Reading the Interface of a Minibinder to Futalosine Hydrolase

The target is futalosine hydrolase from a Saprospiraceae bacterium.

Target sequence: MKILICSATKKESEPFYNELIDNILPDGSGILFNNKHLISFLTTGVGGTATSYSLATFPEIKKYDFLIQIGIAGSYQKNIPTGSIVEVVSEQFGDLGAENKDDTFLDVFELELIEKNQFPFANAKLINPHPLTHLPKVNGVTVHKVLGTKNSINKMVCKYNPDVESMEGAGFFYSALMLGIPFCQIRGISNKVEPRNRESWNIPLALKNLSTETIKILQNLP

Starting binder sequence: MSLEEKVKKVIKKLRPVLKAIFKKTNIQLPPFAELKDGSIVPYVYDYKEKKYYEINEKGEKKEIEV

In silico complex, binder last:
Amino acid sequence: MKILICSATKKESEPFYNELIDNILPDGSGILFNNKHLISFLTTGVGGTATSYSLATFPEIKKYDFLIQIGIAGSYQKNIPTGSIVEVVSEQFGDLGAENKDDTFLDVFELELIEKNQFPFANAKLINPHPLTHLPKVNGVTVHKVLGTKNSINKMVCKYNPDVESMEGAGFFYSALMLGIPFCQIRGISNKVEPRNRESWNIPLALKNLSTETIKILQNLP
Amino acid sequence: MSLEEKVKKVIKKLRPVLKAIFKKTNIQLPPFAELKDGSIVPYVYDYKEKKYYEINEKGEKKEIEV
């Protein structure tokens, strides 16, 4: 298969790149993996806008058989601790909408600005129709502002009940679904979503475990 | 011997160069060339200058002919 690995930053793909680079083809067409997969890389930039633009404009994107998004994420769940690796099987917009005067939040589907079942949305969510890894399956939310207060975090949990959060996940799901290319999103948990505890973040651990598990996933692809 | 076979023989020595290209350029998967002296190098093409460069471990570029 021709496989595209995308990440928001080079840091997120660097450990994975370093594990595979010895099998680079000299014409620059990719890295040969398991004598049957050709691996290429795309650094999209941070956020759903950069992710969607970079995927849509990537040269010959329609020739790719499979898309893999890798990156870090925050966890809302006690049973998904820092260092965990998960497959995200759904995404929602966490902060696309309008705030009312009474501090309530109406998302774009509640505002009727997007129909909740208009492709690629199914009941206001972006769904991977074919989850495929051995990893724990989780539901993601995509944000453009990481929440830092107990009250705002509680509102996110009450409204969306997410397992994990990223800044790119919904942009990737939207783009892969619109392109019609099979895909998965794999996240290494760098932190708990909680107020004022950035010192507990462990990005190096998350990225190390992410590269190890992503290689295992590539080994098991048909 | 093919270029692919020649690259495999030197790839471990080229890892620092490949890492520098990865970190300091927009090219993650550079093509390779055999230079006139027989050395095997990964290279980048500058579309604005229309020139080929090899890149050292420090990320410094040197013009080459491909």
């Amino acid at each position: 298969m021709k496989i595209l690995i995308c990440s928001a930053t080079k840091k997120e793909s660097e450990p994975f790149y370093n594990e595979l680079i010895d099998n680079i083809l000299p014409d620059g067409s990719g890295i040969l993996f398991n004598n049957k997969h050709l691996i290429s890389f795309l650094t999209t930039g941070v956020g759903g806008t950069a992710t969607s633009y970079s995927l849509a404009t990537f040269p010959e994107i329609k020739k790719y058989d499979f898309l893999i998004q890798i990156g870090i994420a925050g966890s809302y769940q006690k049973n998904i601790p820092t260092g965990s690796i998960v497959e995200v099987v759904s995404e929602q917009f966490g902060d696309l909408g309008a705030e009312n005067k009474d501090d309530t939040f109406l998302d774009v589907f509640e505002l009727e600005l997007i129909e909740k079942n208009q492709f690629p949305f199914a009941n206001a969510k972006l769904i991977n129709p074919h989850p495929l890894t051995h990893l724990p399956k989780v539901n993601g939310v995509t944000v453009h502002k990481v929440l830092g207060t107990k009250n705002s975090i509680n509102k996110m949990v009450c409204k969306y009940n997410p397992d994990v959060e990223s800044m790119e996940g919904a942009g990737f799901f939207y783009s892969a679904l619109m392109l019609g290319i099979p895909f998965c999103q794999i996240r290494g948990i760098s932190n708990k979503v909680e107020p004022r505890n950035r010192e507990s973040w462990n990005i190096p651990l998350a990225l190390k475990n992410l590269s190890t598990e992503t290689i295992k996933i590539l080994q098991n692809l048909p | 011997m093919s270029l692919e076979e020649k690259v495999k023989k030197v790839i471990k020595k080229l890892r620092p160069v490949l890492k520098a290209i990865f970190k300091k350029t927009n090219i993650q998967l550079p093509p390779f060339a055999e230079l006139k002296d027989g050395s095997i190098v990964p290279y980048v093409y500058d579309y604005k200058e229309k020139k080929y460069y090899e890149i050292n471990e420090k990320g410094e570029k040197k013009e080459i002919e491909v």

Every structure and binding outcome here comes from computation, and none has been measured.

The starting binder is our first baseline. Its loop residue Leu29 rests against the target's Ile24, Gly30, Ile31 and Ser40. Would L29M count as an affinity-maturing change?

Prediction: No, it erodes affinity severely. The variant has no reliable placement on the target. Methionine is hydrophobic like leucine, so the contacts offer no clear explanation, and we should not generalize beyond this background.

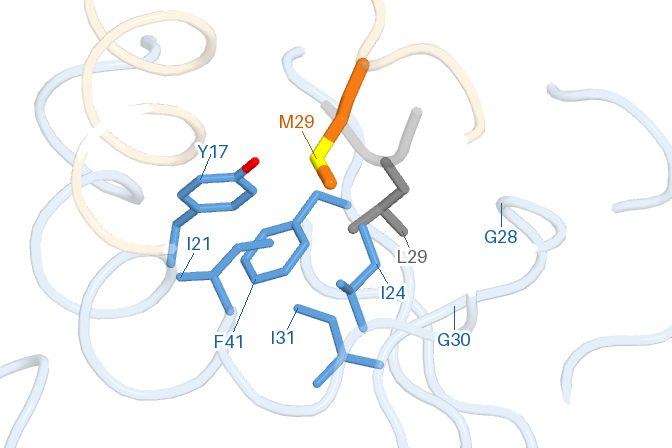
L29M, overlaid on the baseline pose near target Tyr17, Ile24 and Ile31, with the old side chain gray, the new one orange and target residues blue. The close-ups each come from a single predicted structure, whose polar contacts are dashed; the text follows the consensus of the predictions, so the two can differ.

The binder's Lys23 forms a salt bridge with target Glu14, while its Phe32 covers target Ile24 and Pro26 and makes a backbone hydrogen bond to the latter. We need a binder at least as good as the baseline. Does K23Y/F32H clear that bar?

Prediction: No, it falls far short, with no dependable binding mode. Tyrosine gives up the charge and histidine brings polarity to a hydrophobic patch; either could be responsible.

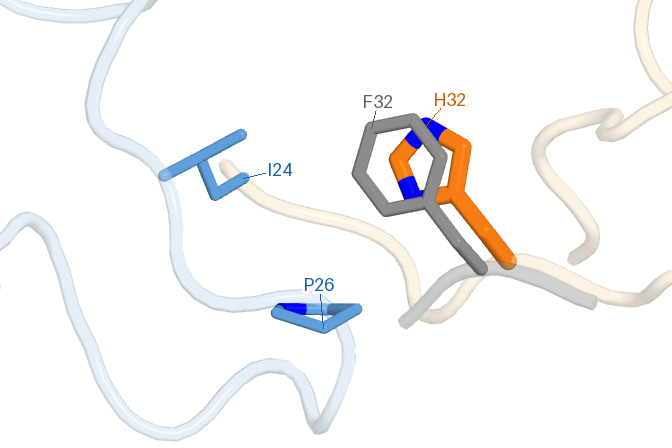
F32H, overlaid on the baseline pose beside target Ile24 and Pro26.

Binder Phe22 lies against target Lys10, Glu14 and Tyr17, with a backbone hydrogen bond to Lys10. Binder Leu29 still sits by target Ile24 and Ile31. Does F22L/L29Q impair binding?

Prediction: Yes, binding is badly impaired, and the docking becomes uncertain. Losing a broad aromatic face and adding an amide among nonpolar groups are both plausible costs.

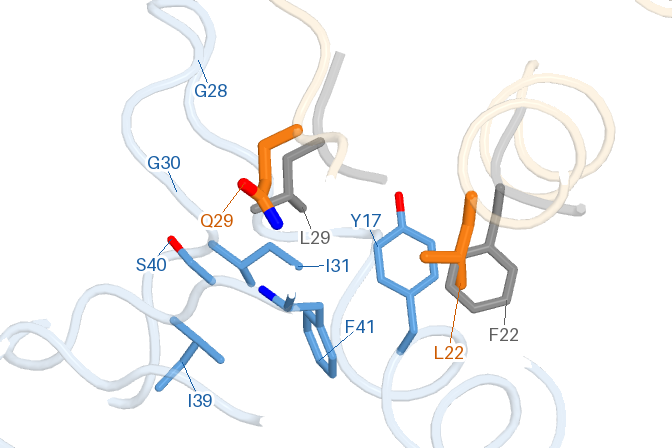
F22L/L29Q, with target Tyr17, Ile31 and Phe41.

Binder Leu29 and Phe32 both touch target Ile24, one from the loop and one from the following strand. Does L29R/F32L leave affinity intact?

Prediction: No, affinity drops sharply, and no trustworthy complex emerges. Arginine's charge may be hard to bury here, though leucine at 32 could also fit poorly.

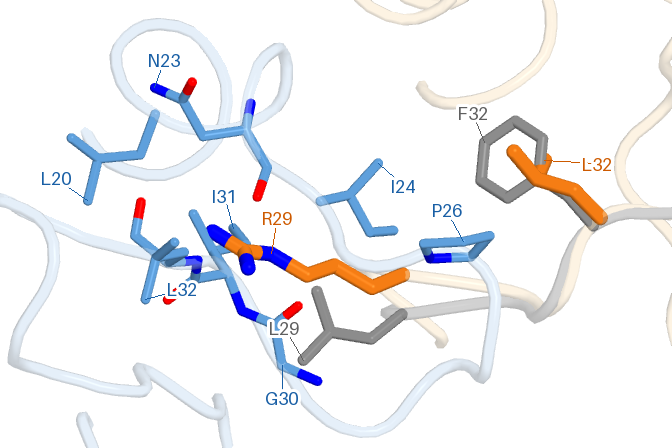
L29R/F32L, overlaid on the baseline pose near target Ile24, Pro26 and Ile31.

On the binder's helix, Arg15 makes a salt bridge with target Asp22, and Leu18 leans on target Ile21. Is R15E/L18Q harmful or helpful to the complex?

Prediction: Very harmful. The binder finds no convincing position. Glutamate would probably repel the aspartate and glutamine would weaken a hydrophobic contact, but we cannot divide the blame.

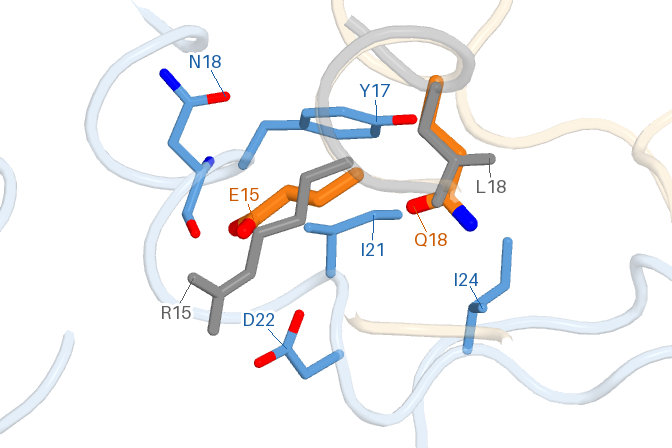
R15E/L18Q, overlaid on the baseline pose near target Ile21 and Asp22.

Return to binder Phe22, against target Lys10, Glu14 and Tyr17, and binder Leu29, against target Ile24 and Ile31. Would F22L/L29E mature affinity?

Prediction: No, it erodes affinity greatly, leaving the pose unresolved. Burying a carboxylate is usually expensive. Yet this variant shares F22L with the glutamine one, so losing the ring might account for both results.

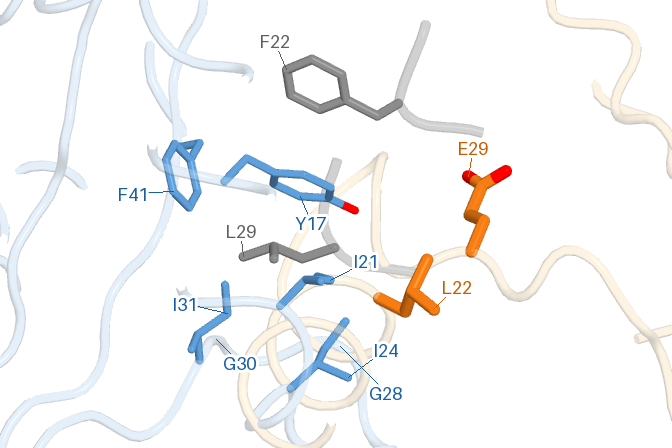
F22L/L29E, overlaid on the baseline pose near target Tyr17, Ile24 and Ile31.

Now shorten binder Leu29, the neighbor of target Ile24, Gly30, Ile31 and Ser40. Is L29V at least as good as the baseline?

Prediction: Yes, it roughly matches it. Val29 touches target Ile24, Gly28 and Gly30 but no longer reaches Ile31 or Ser40, and binder Pro31 picks up target Gly28. The gains may offset the losses. The baseline keeps leucine.

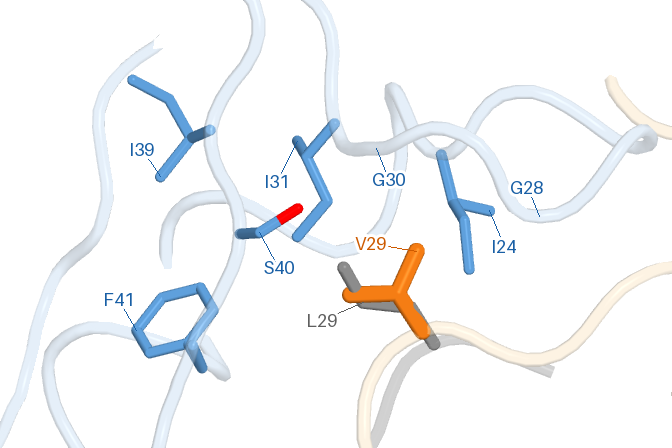
L29V, with target Ile24, Gly28, Gly30 and Ile31.

In the binder's first strand, Pro31 touches target Asp27, and Phe32 holds target Ile24 and Pro26. Does P31K/F32M impair binding?

Prediction: No, it improves binding. Lys31 still meets Asp27, without an evident salt bridge, and Met32 preserves the ring's contacts and the backbone hydrogen bond. Elsewhere, binder Glu4, Val7 and Leu18 gain target Leu25, Pro26 and Ile24, respectively. The helix seems to settle closer, though neither replacement can claim that alone. This becomes the baseline.

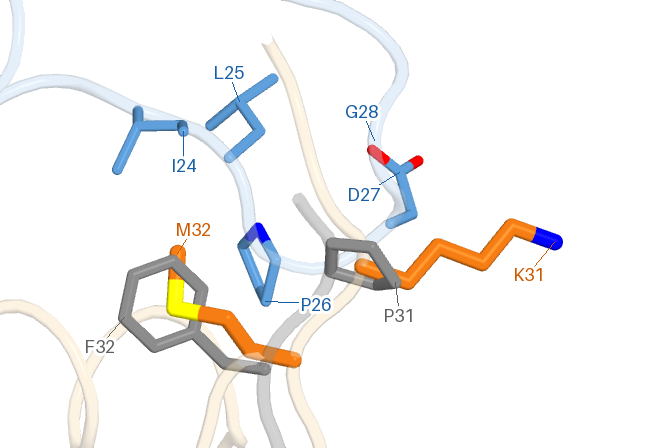
P31K/F32M, with target Ile24, Pro26 and Asp27.

In this baseline, binder Leu29 contacts target Ile24, Ile31 and Ser40. Does L29M leave affinity intact here?

Prediction: Yes, affinity is essentially intact. Met29 spreads across target Tyr17, Ile24, Gly28, Gly30, Ile31 and Phe41, although the wider reach brings no clear gain. The replacement that was so costly in the starting binder is now tolerated, apparently because of its altered neighbors. Leucine stays.

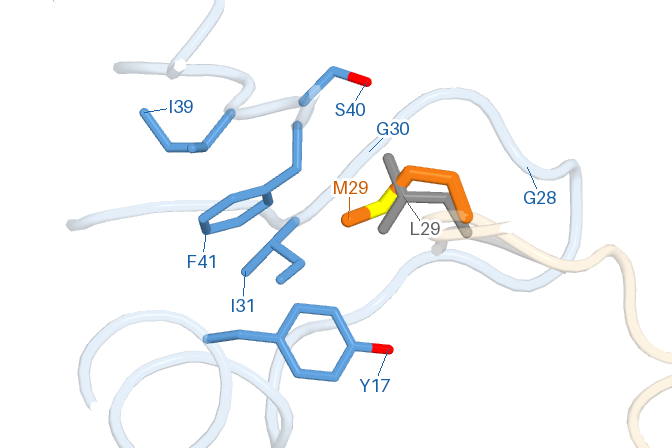
L29M, with target Tyr17, Ile31 and Phe41.

Binder Ile27 sits in the loop and has no lasting contact with the target. Is I27G harmful or helpful?

Prediction: Helpful. Gly27 only grazes target Phe41 and Thr43, but its surroundings change. Binder Asn26 gains a backbone-to-backbone hydrogen bond with target Thr43, binder Phe22 reaches target Phe41, and binder Leu18 gains a backbone hydrogen bond to target Tyr17. The binder loses the bonds from its Phe22 to target Lys10 and its Gln28 to target Tyr17, plus its Val7 contact with target Pro26. Glycine's small size and backbone freedom probably let the loop lie more favorably. We carry I27G forward.

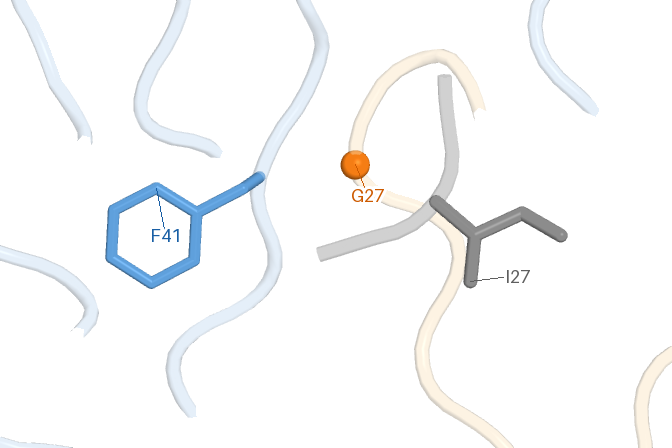
I27G near target Phe41, with the previous binder overlaid on the new pose.

Binder Leu18 now touches target Ile21 and Ile24 and bonds to Tyr17 through the backbone. Binder Met32 covers target Ile24 and Pro26. Would L18M/M32Y be an affinity-maturing change?

Prediction: No, affinity erodes steeply, and the placement is unreliable. The two positions share target Ile24, so changing both shapes may spoil their joint fit. Bulk alone is a weak explanation, since position 32 once held phenylalanine.

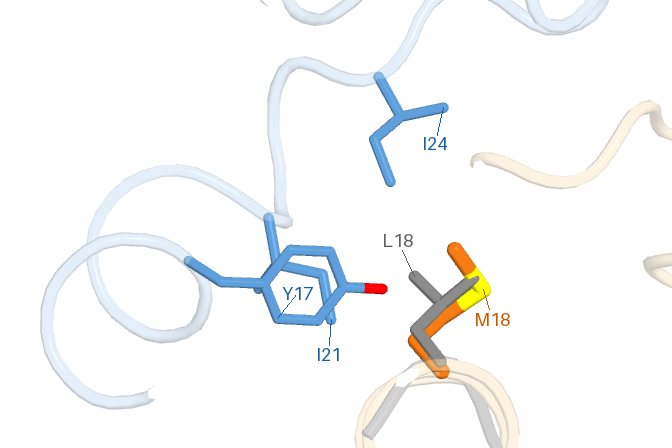
L18M, with target Tyr17, Ile21 and Ile24.

Consider binder Leu18 again, beside target Ile21 and Ile24, together with binder Leu29, beside target Ile24, Gly30, Ile31 and Ser40. Does L18E/L29I meet the bar set by the baseline?

Prediction: No, it falls far below, without a credible docked arrangement. A charge against isoleucines is the likelier culprit, given that branched valine was tolerated at 29, but that was in another background.

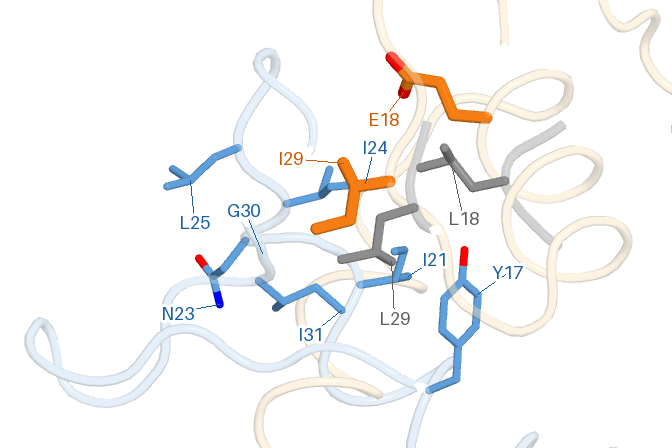
L18E/L29I, overlaid on the baseline pose near target Tyr17, Ile21 and Ile24.

Binder Lys23 lies along target Glu14 and forms a salt bridge with it, while binder Leu29 keeps its place by target Ile24 and Ile31. Does K23R/L29M impair binding?

Prediction: No, binding improves. Arg23 retains the salt bridge. Met29 leaves target Ile24, keeps Gly30, Ile31 and Ser40, and adds Tyr17, Gly28 and Phe41; binder Val7 regains target Pro26. Arginine's broad charged group, methionine's reach or both may contribute, as neither was tried alone in this background. The pair joins the baseline.

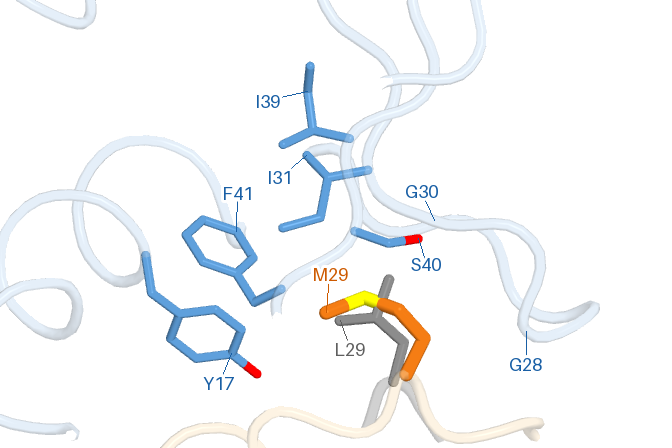
L29M, with target Tyr17, Ile31, Ser40 and Phe41.

Binder Asn26 rests on target Thr43 and pairs with its backbone, whereas binder Lys31 just brushes target Pro26, Asp27 and Gly28. Does N26T/K31I leave affinity intact?

Prediction: No, affinity drops heavily, and the binder shifts position. Thr26 keeps the backbone bond but loses the snug contact with Thr43, while Ile31 of the binder presses on target Asp27. Both new side chains branch close to the backbone, which may restrict the shape this segment can adopt.

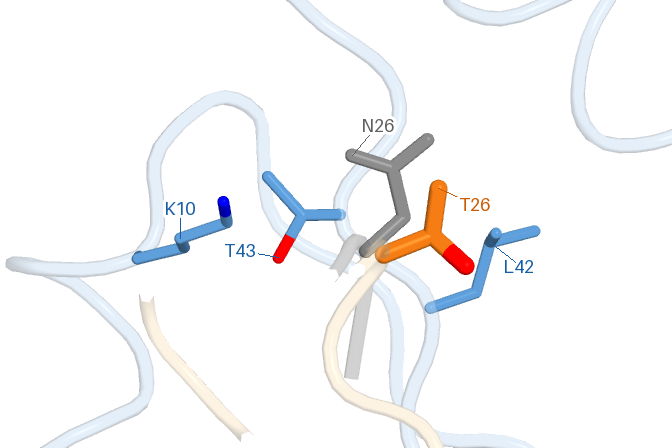
N26T, with target Lys10, Leu42 and Thr43.

Near the start of the binder's helix, Leu3 touches target Pro26. Is L3S harmful or helpful?

Prediction: Harmful. Ser3 makes no steady contact, binder Glu4 and Val7 lose target Pro26, and binder Met32 loses target Ile24. Binder Ile11 and Met29 pick up Ile24, evidently without compensating. Leucine probably anchors this end of the helix, and we keep it.

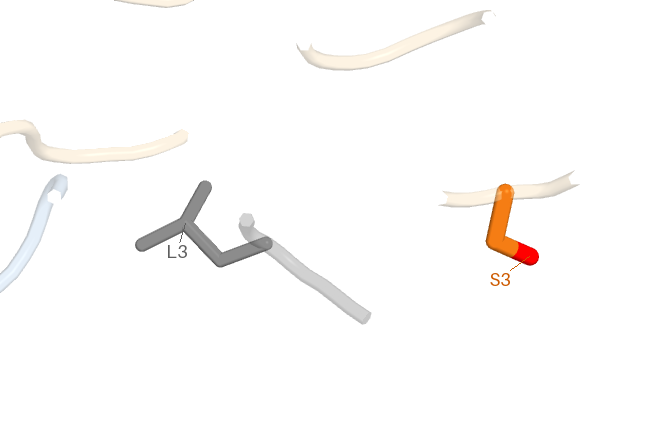
L3S, with the previous binder overlaid on the new pose and no target residue near enough to draw.

The best design overall carries K23R/I27G/L29M/P31K/F32M. It is predicted to bind far better than the starting binder, with a confidently modelled interface.

Final binder sequence: MSLEEKVKKVIKKLRPVLKAIFRKTNGQMPKMAELKDGSIVPYVYDYKEKKYYEINEKGEKKEIEV

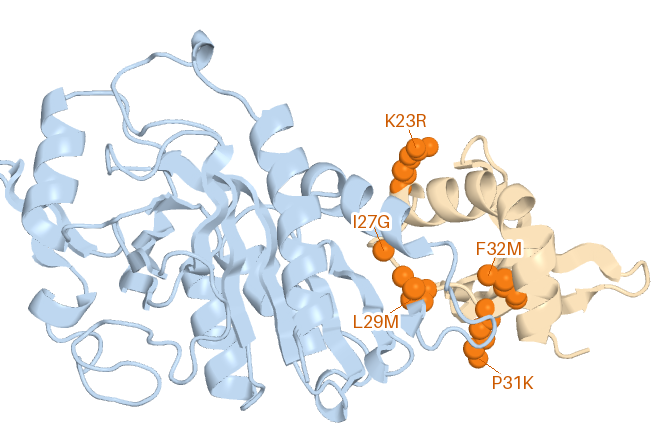
The whole final complex, with the target pale blue, the binder pale orange and side chains that differ from the start as orange spheres.

So what does this target want? The predictions favor hydrophobic cover over its Ile21, Ile24 and Pro26, supplied by binder Leu3, Val7, Leu18 and Met32, with the backbone of Met32 bonded to target Pro26. They favor keeping binder Phe22 against target Lys10, Tyr17 and Phe41, and positive side chains at binder positions 15 and 23, facing target Asp22 and Glu14.

In the binder's loop, they favor glycine at 27, with Asn26 paired to the backbone of target Thr43, and a nonpolar residue at 29 beside target Ile31, where methionine's value depends on the background. Binder Lys31 belongs to the favored combination, although its own contact is light.

The predictions argue against trimming binder Leu3 to serine. They also discourage polar or charged groups at binder positions 18 and 29, removing the ring at 22 or the positive charges at 15 and 23, histidine, leucine or tyrosine at 32, and threonine at 26 with isoleucine at 31. Those warnings all come from paired replacements, so each is less certain for any one position.